# Design review: a nanobody against a Bacteroidota acetyltransferase

The target, an acetyltransferase from Bacteroidota: MKCGANTLITDSDWHLEDARTGKPQPIVIEDNVWLGVNVTVLKGVRIGANSVIGAHSLVVKDIPANVIAAGNPCKVIKAL

The starting binder, a 119-residue nanobody: QVQLVESGGGLVQAGGSLRLSCAASGITDSIFEEGWYRQAPGKERELVAGIVIGNGNTYYADSVKGRFTISRDNAKNTVYLQMNSLKPEDTAVYYCAAVAYEGRPRMYWGQGTQVTVSS

Predicted complex (target, then binder):
Amino acid sequence: MKCGANTLITDSDWHLEDARTGKPQPIVIEDNVWLGVNVTVLKGVRIGANSVIGAHSLVVKDIPANVIAAGNPCKVIKAL
Amino acid sequence: QVQLVESGGGLVQAGGSLRLSCAASGITDSIFEEGWYRQAPGKERELVAGIVIGNGNTYYADSVKGRFTISRDNAKNTVYLQMNSLKPEDTAVYYCAAVAYEGRPRMYWGQGTQVTVSS
């Protein structure tokens, strides 16, 4: 995972694991992902390699590799 | 490769309104996100509002939510910040920013425009 000029910021008390719902569901951020400031990623989400996530995005579902995605909820806006 | 020019700053009384504009020029096709930041005296620069190009989603700092509105005119490559119900605490230099994908994300900044809210 690379953060360019922006740092990875999670603006929530979200926990990566929830024992009440069964097995832990880790967050997977693949190589060379760029996250804007104040991005929130929910448990169990995979963000594919090289993808760019815009600032203040809420990532609730897997993001494929090689896309730009942004928004709340975060959606793919175009391929790289 | 991207130049941003802000306008619309000035002096306004508390409770008043002001609209900031930011015109983008150059190789603008690669911009996927634009926004406004501000820096008050003695404070660090903070995000105020942003807009996603393509789907139009917007986001706001908690301190301005409900009072400020970001919008974009795609034909003019211009982003706006409508600031209503202004407070003295909104006094700052306001900067336009754009994020462009040029093989990697790159952030571009304007020179800033002063907004001063008097009591």

The site combines target strand residues Ile68, Ala70 and Ile77 with loop residues Trp34, Val52, Gly54, Ala55, His56, Gly71 and Leu80. It is largely hydrophobic, with exposed backbone around Ala55. The binder meets it with all three CDRs and framework Leu47. Both chains are numbered sequentially, not by an antibody scheme.

Every structure and binding outcome here is a prediction, with no affinity measurement behind it. Each mutant is made from the incumbent, the best design so far, and compared with it.

## CDR3 and CDR1 at the target loops

The first mutation is proline 105 to isoleucine, in CDR3, where the proline rests against target Trp34 and Val52. The predicted call is that it greatly reduces binding. The mutant has no reliable docked position. Isoleucine is hydrophobic too, so the proline's compact ring or its restraint on the backbone may be what matters.

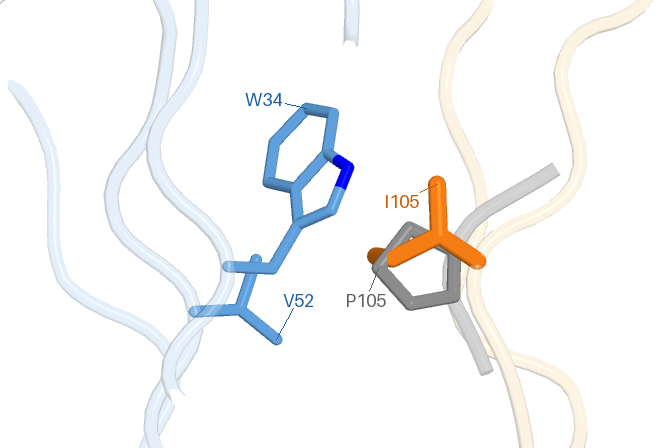
Proline 105 to isoleucine beside target Trp34 and Val52, with the old side chain gray, the new one orange and target residues blue. Throughout, dashed lines are the polar contacts of just the one model drawn; some don't hold up in repeat predictions, and the text doesn't count them.

In CDR1, glutamate 33 to glutamine alters a residue that lies on target Gly54 and Ala55 and hydrogen-bonds to the Ala55 backbone. This mutant gains predicted affinity and becomes the incumbent. Glutamine keeps those contacts, and a neutral amide probably costs less to bury than a carboxylate. Elsewhere, binder Asn57 gains a hydrogen bond to the target Asn72 backbone, binder Tyr59 leaves target Ala55, and binder Arg104 approaches target Lys2.

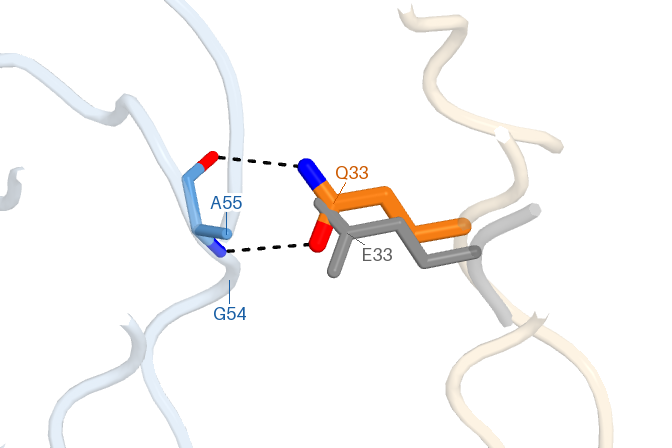
Glutamate 33 to glutamine, with target Gly54 and Ala55.

Proline 105 to arginine replaces the ring on target Trp34 and Val52 with a long, charged chain. The mutant is predicted to bind the target far worse. The model cannot place it with confidence, plausibly because arginine offers neither the shape nor the rigidity of proline.

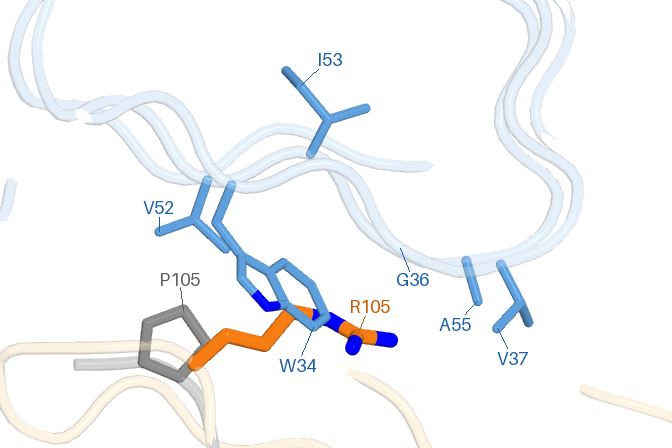
Proline 105 to arginine, laid onto the incumbent's pose, with target Trp34, Gly36, Val37, Val52, Ile53 and Ala55.

Aspartate 29 to tyrosine changes a CDR1 residue with no steady target contact. Computed binding after this mutation is weaker. The tyrosine only grazes target Lys78, and the contacts do not explain the loss.

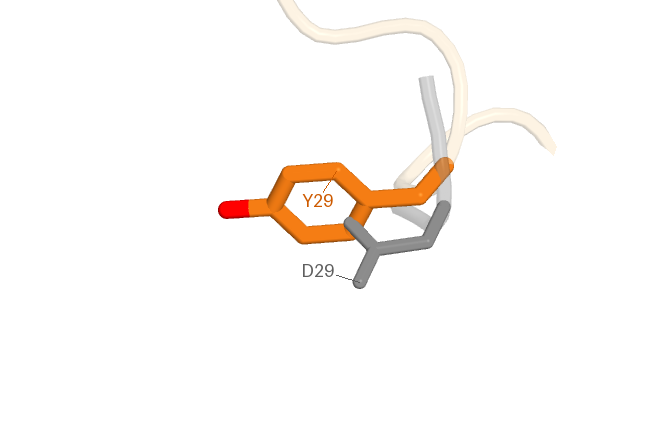
Aspartate 29 to tyrosine, with no target residue near enough to draw.

Proline 105 to phenylalanine puts an aromatic ring where proline meets target Trp34 and Val52. The model says this greatly weakens the interface. No dependable binding mode emerges, which suggests that more hydrophobic surface cannot replace the proline's fit.

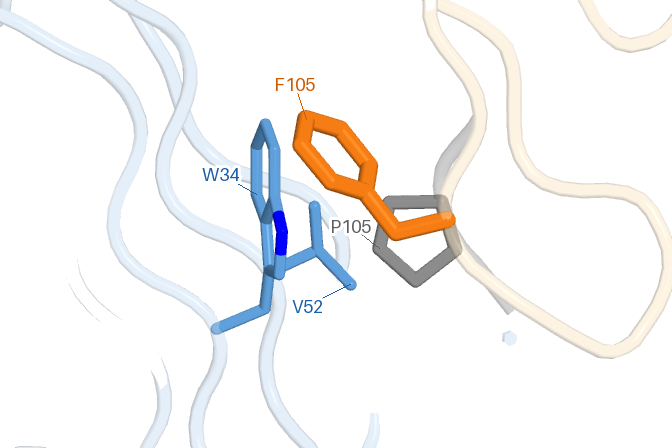
Proline 105 to phenylalanine, overlaid on the incumbent's pose, with target Trp34 and Val52.

## The CDR3 flank and the CDR2 face

Arginine 104 to asparagine removes a CDR3 positive charge near target Lys2. The predicted call is essentially no change in binding, so the incumbent stays. Asparagine makes no steady contact, while binder Phe32 picks up target Gly54. The like-charge pairing probably costs little.

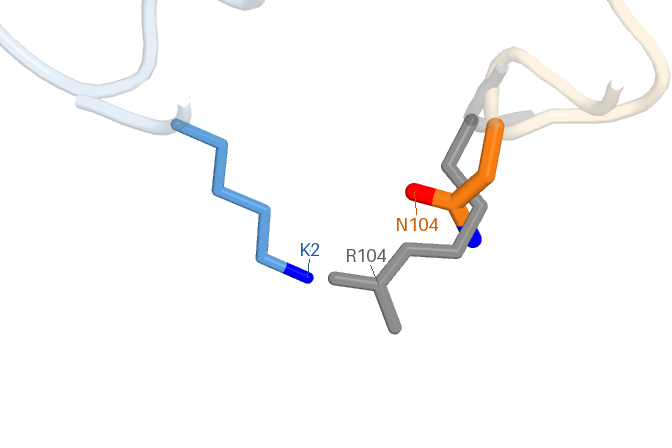
Arginine 104 to asparagine, with target Lys2.

Asparagine 57 to glycine deletes the side chain of a CDR2 residue that hydrogen-bonds to the target Asn72 backbone. The mutant keeps about the same predicted affinity and is not adopted. Glycine has no lasting contact, so that bond appears dispensable, perhaps because water replaces it easily.

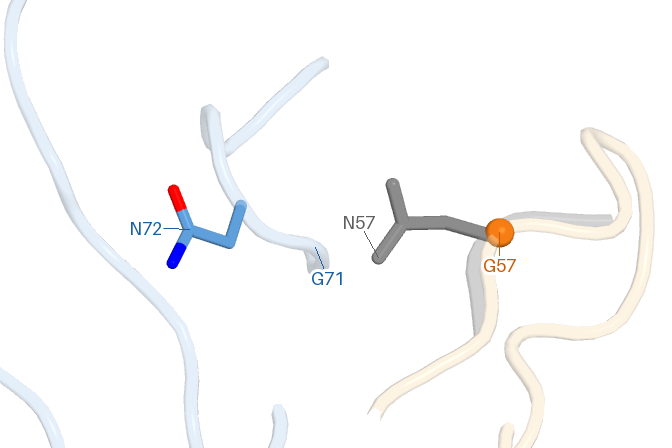
Asparagine 57 to glycine, with target Gly71 and Asn72.

Valine 52 to isoleucine enlarges a binder CDR2 residue that sits on target Ala70 and Ile77. The mutant is expected to bind about as well, and the valine stays. Isoleucine also reaches target Gly71, while the binder loses its Asn57 hydrogen bond and its Arg104 approach to target Lys2. There seems to be room for an extra carbon, but no net reward.

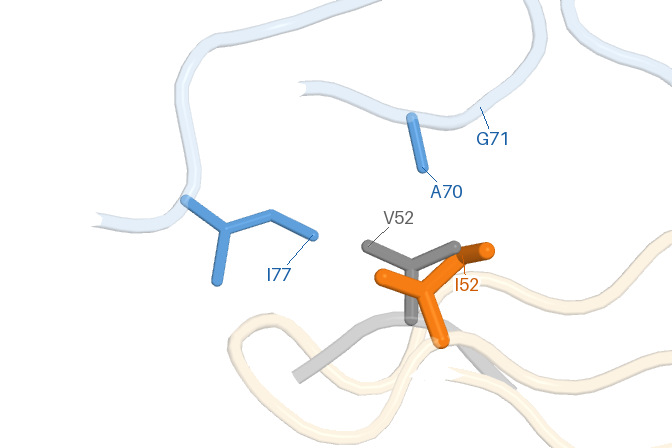
Binder valine 52 to isoleucine, with target Ala70, Gly71 and Ile77.

Tyrosine 59 to leucine swaps the CDR2 ring that leans on target His56 for an aliphatic chain. Modelled binding is about the same, and the incumbent stands. Leucine still packs against His56, and binder Phe32 adds target Gly54. The aromatic ring evidently contributes nothing special.

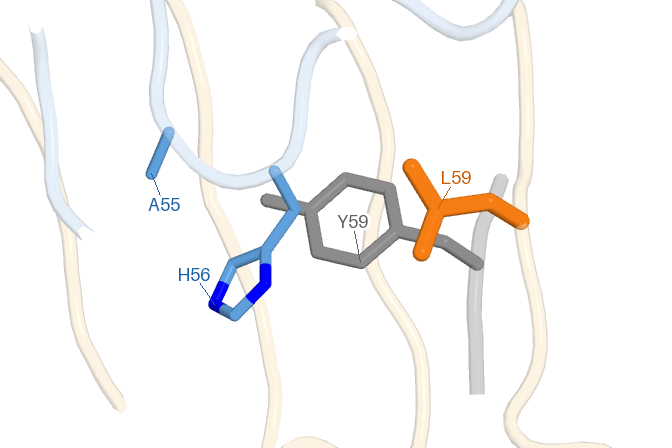
Tyrosine 59 to leucine, with target Ala55 and His56.

## The surface around target Val52 and Gly54

Proline 105 to asparagine brings a small polar residue to the contact with target Trp34 and Val52. The model says the interface is much weaker. The docking becomes uncertain even with this modest side chain, so excess bulk alone is unlikely to explain the losses here.

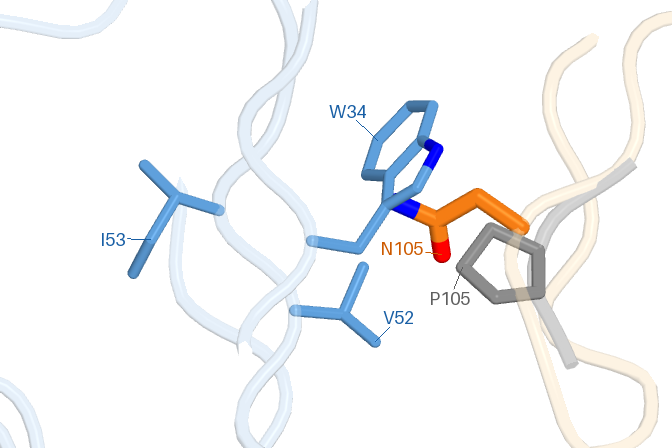
Proline 105 to asparagine, laid onto the incumbent's pose, with target Trp34, Val52 and Ile53.

Phenylalanine 32 to glutamine changes the CDR1 residue that covers target Val52, Ile68 and Ile77 in the incumbent. The prediction is a large drop in binding. No convincing complex forms, probably because a polar amide cannot cover three aliphatic side chains as a flat, nonpolar ring does.

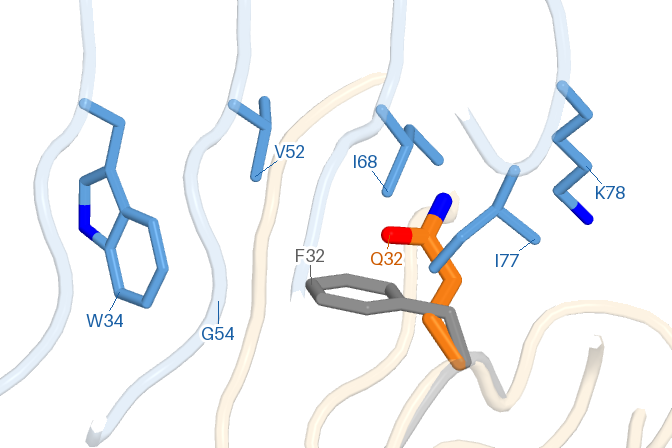
Phenylalanine 32 to glutamine, overlaid on the incumbent's pose, with target Trp34, Val52, Gly54, Ile68, Ile77 and Lys78.

Glutamine 33 to tyrosine enlarges the residue that lies on target Gly54 and Ala55 and bonds to the Ala55 backbone. The mutant loses much of its predicted affinity. Its placement is unresolved, and the likely cause is a rigid ring that cannot reproduce glutamine's close approach to the backbone.

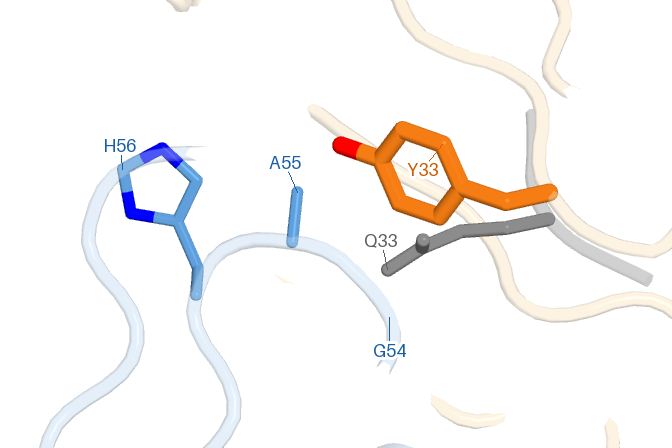
Glutamine 33 to tyrosine, with target Gly54, Ala55 and His56.

Proline 105 to leucine offers target Trp34 and Val52 a flexible hydrophobic chain in place of the ring. The mutant is computed to bind far worse. It too lacks a trustworthy pose. Aliphatic, aromatic, polar and charged replacements all fare alike, which points to proline's own geometry.

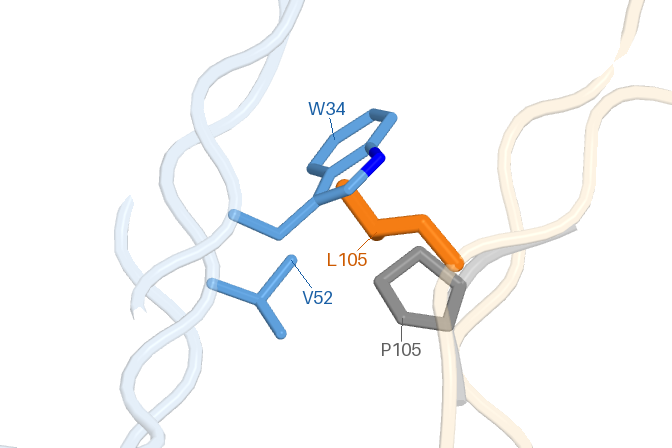
Proline 105 to leucine, laid onto the incumbent's pose, with target Trp34 and Val52.

## From target Ala55 and His56 to the Asn72 side

Tyrosine 59 to asparagine trades the ring against target His56 for a short amide. Predicted binding is about the same, so the incumbent remains. Asparagine only brushes His56, and binder Phe32 again gains target Gly54. The tyrosine's packing appears to be worth little.

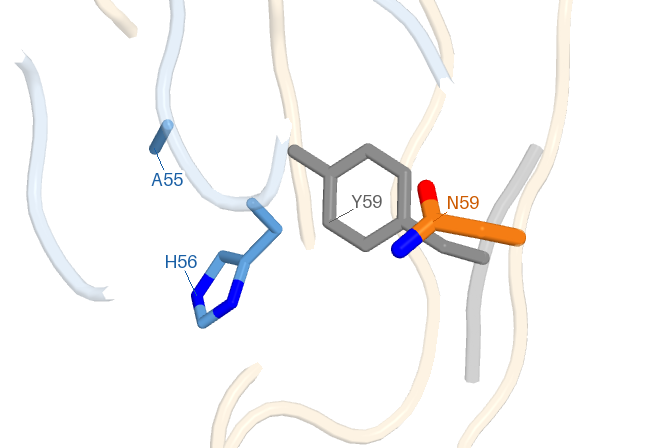
Tyrosine 59 to asparagine, with target Ala55 and His56.

Glutamine 33 to serine shortens the residue that spans target Gly54 and Ala55 and bonds to the backbone there. The model says this severely weakens the interface. No well-defined complex results. Serine can form hydrogen bonds but probably cannot reach, so the position seems to need the length and slim shape that glutamine and glutamate share.

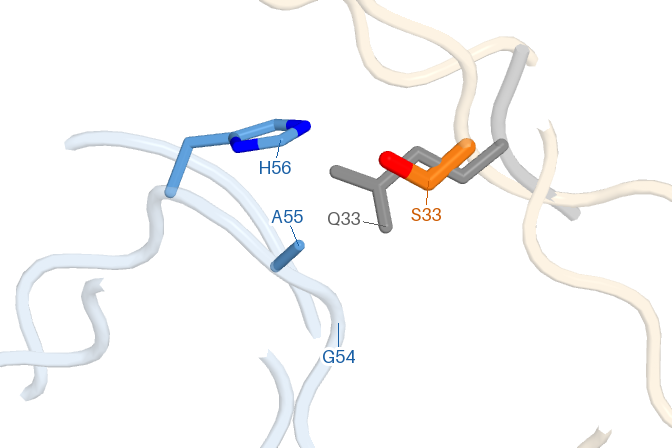
Glutamine 33 to serine, with target Gly54, Ala55 and His56.

Tyrosine 59 to glutamine puts an amide one carbon longer than asparagine in place of the ring on target His56. The predicted call is enhanced binding, and this mutant becomes the incumbent. Glutamine hydrogen-bonds to the His56 backbone, plausibly because it has both the polar tip that leucine lacks and the reach that asparagine lacks. Binder Met107 now touches target Val37, and binder Arg104 leaves target Lys2. Binder Phe32 gains target Gly54, although it also does so in mutants that bring no benefit.

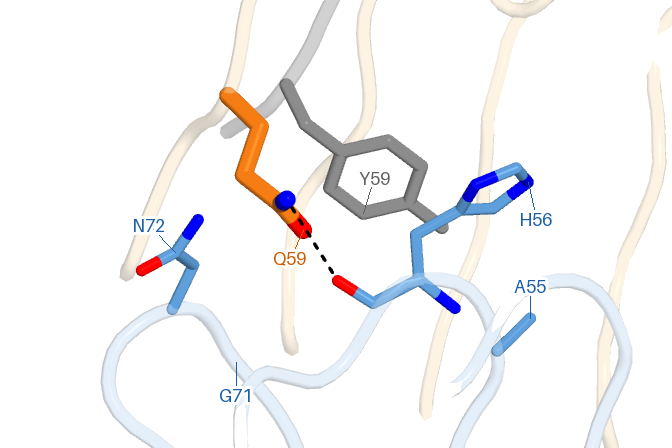
Tyrosine 59 to glutamine, with target Ala55, His56, Gly71 and Asn72.

Asparagine 57 to aspartate adds a negative charge to the residue bonded to the target Asn72 backbone. The mutant gains predicted affinity and takes over as the incumbent. Aspartate exchanges that bond for a salt bridge with target Lys75. Since glycine here makes little difference, the benefit probably comes from the new charge pair.

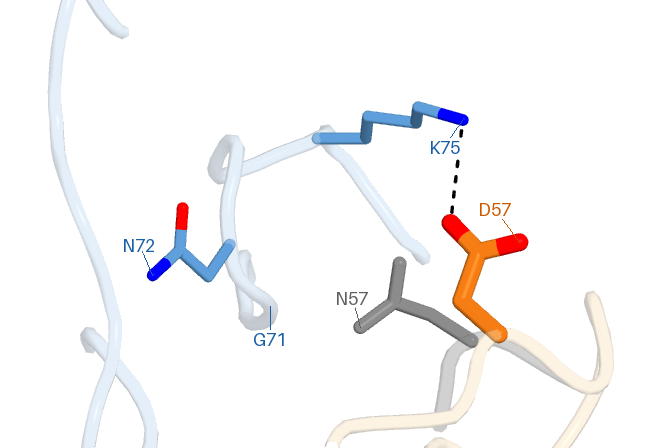
Asparagine 57 to aspartate, with target Gly71, Asn72 and Lys75.

Isoleucine 53 to methionine changes a binder CDR2 residue that just skims target Ile77. The mutant is expected to bind about as well and is not carried forward. Methionine's contact is equally faint, suggesting a peripheral position.

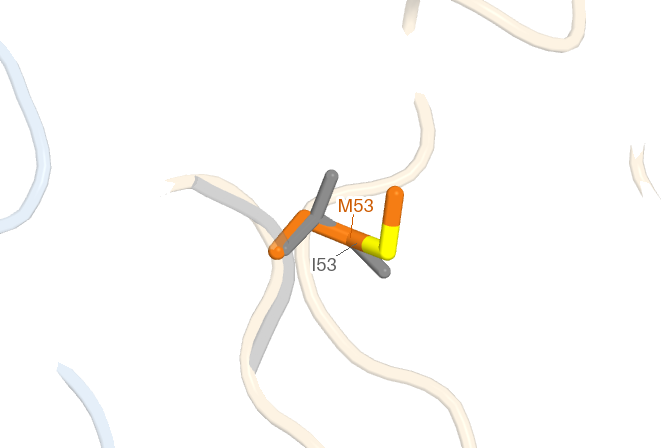
Binder isoleucine 53 to methionine, with no target residue near enough to draw.

Glutamine 59 to tyrosine restores the original ring, now alongside Asp57, in place of the residue bonded to the target His56 backbone. Computed binding is far weaker, so the glutamine stays. Tyrosine packs on His56 without the hydrogen bond. Binder Phe32, Tyr37 and Met107 also lose their packing on target Gly54, His56 and Val37, respectively. Glutamine may help seat the whole interface, and because the loss exceeds its earlier gain, it may matter more with Asp57 present.

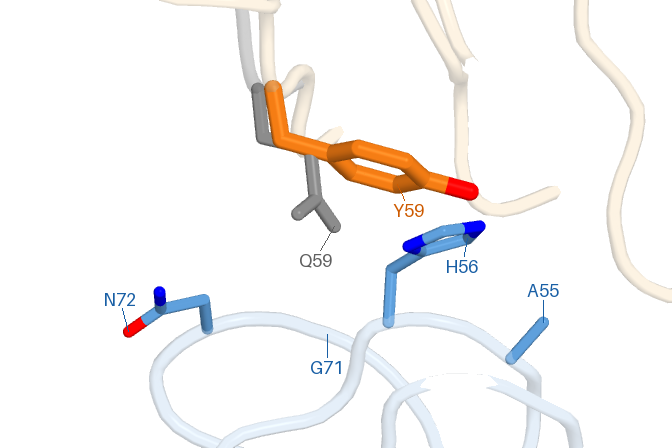
Glutamine 59 to tyrosine, with target Ala55, His56, Gly71 and Asn72.

## The whole interface

The best design carries glutamate 33 to glutamine, asparagine 57 to aspartate and tyrosine 59 to glutamine. Its interface is modelled with confidence, and it is predicted to bind far better than the starting nanobody.

Its sequence: QVQLVESGGGLVQAGGSLRLSCAASGITDSIFQEGWYRQAPGKERELVAGIVIGNGDTQYADSVKGRFTISRDNAKNTVYLQMNSLKPEDTAVYYCAAVAYEGRPRMYWGQGTQVTVSS

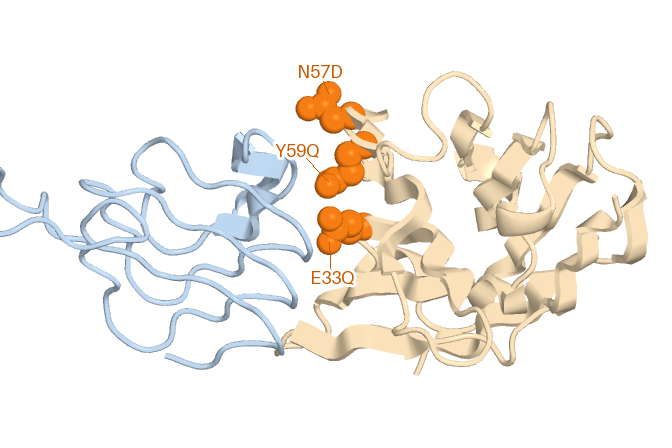
The final complex, with the target pale blue, the binder pale orange and the side chains that differ from the start as orange spheres.

The predictions favor a close-fitting hydrophobic core. Binder Phe32 covers target Val52, Gly54 and Ile68, and binder Pro105 sits against target Trp34 and Val52. A small branched residue at binder position 52, valine or isoleucine, suits target Ala70 and Ile77. Binder Tyr101 also covers target Val52, Ile68 and Leu80, binder Val99 and Met107 meet target Trp34 and Val37, and framework Tyr37 and Leu47 contact target His56, with Tyr37 forming a hydrogen bond. These supporting residues are untested by mutation.

The predicted gains come from polar residues of the appropriate length and charge: glutamines at binder positions 33 and 59 to reach the backbone of target Ala55 and His56, and aspartate at 57 to pair with target Lys75. The mutations tried at binder positions 53 and 104 make little difference. The predictions argue against replacing Pro105, making position 32 polar, putting a short or bulky residue at 33, and placing tyrosine at 29 or, especially alongside Asp57, at 59.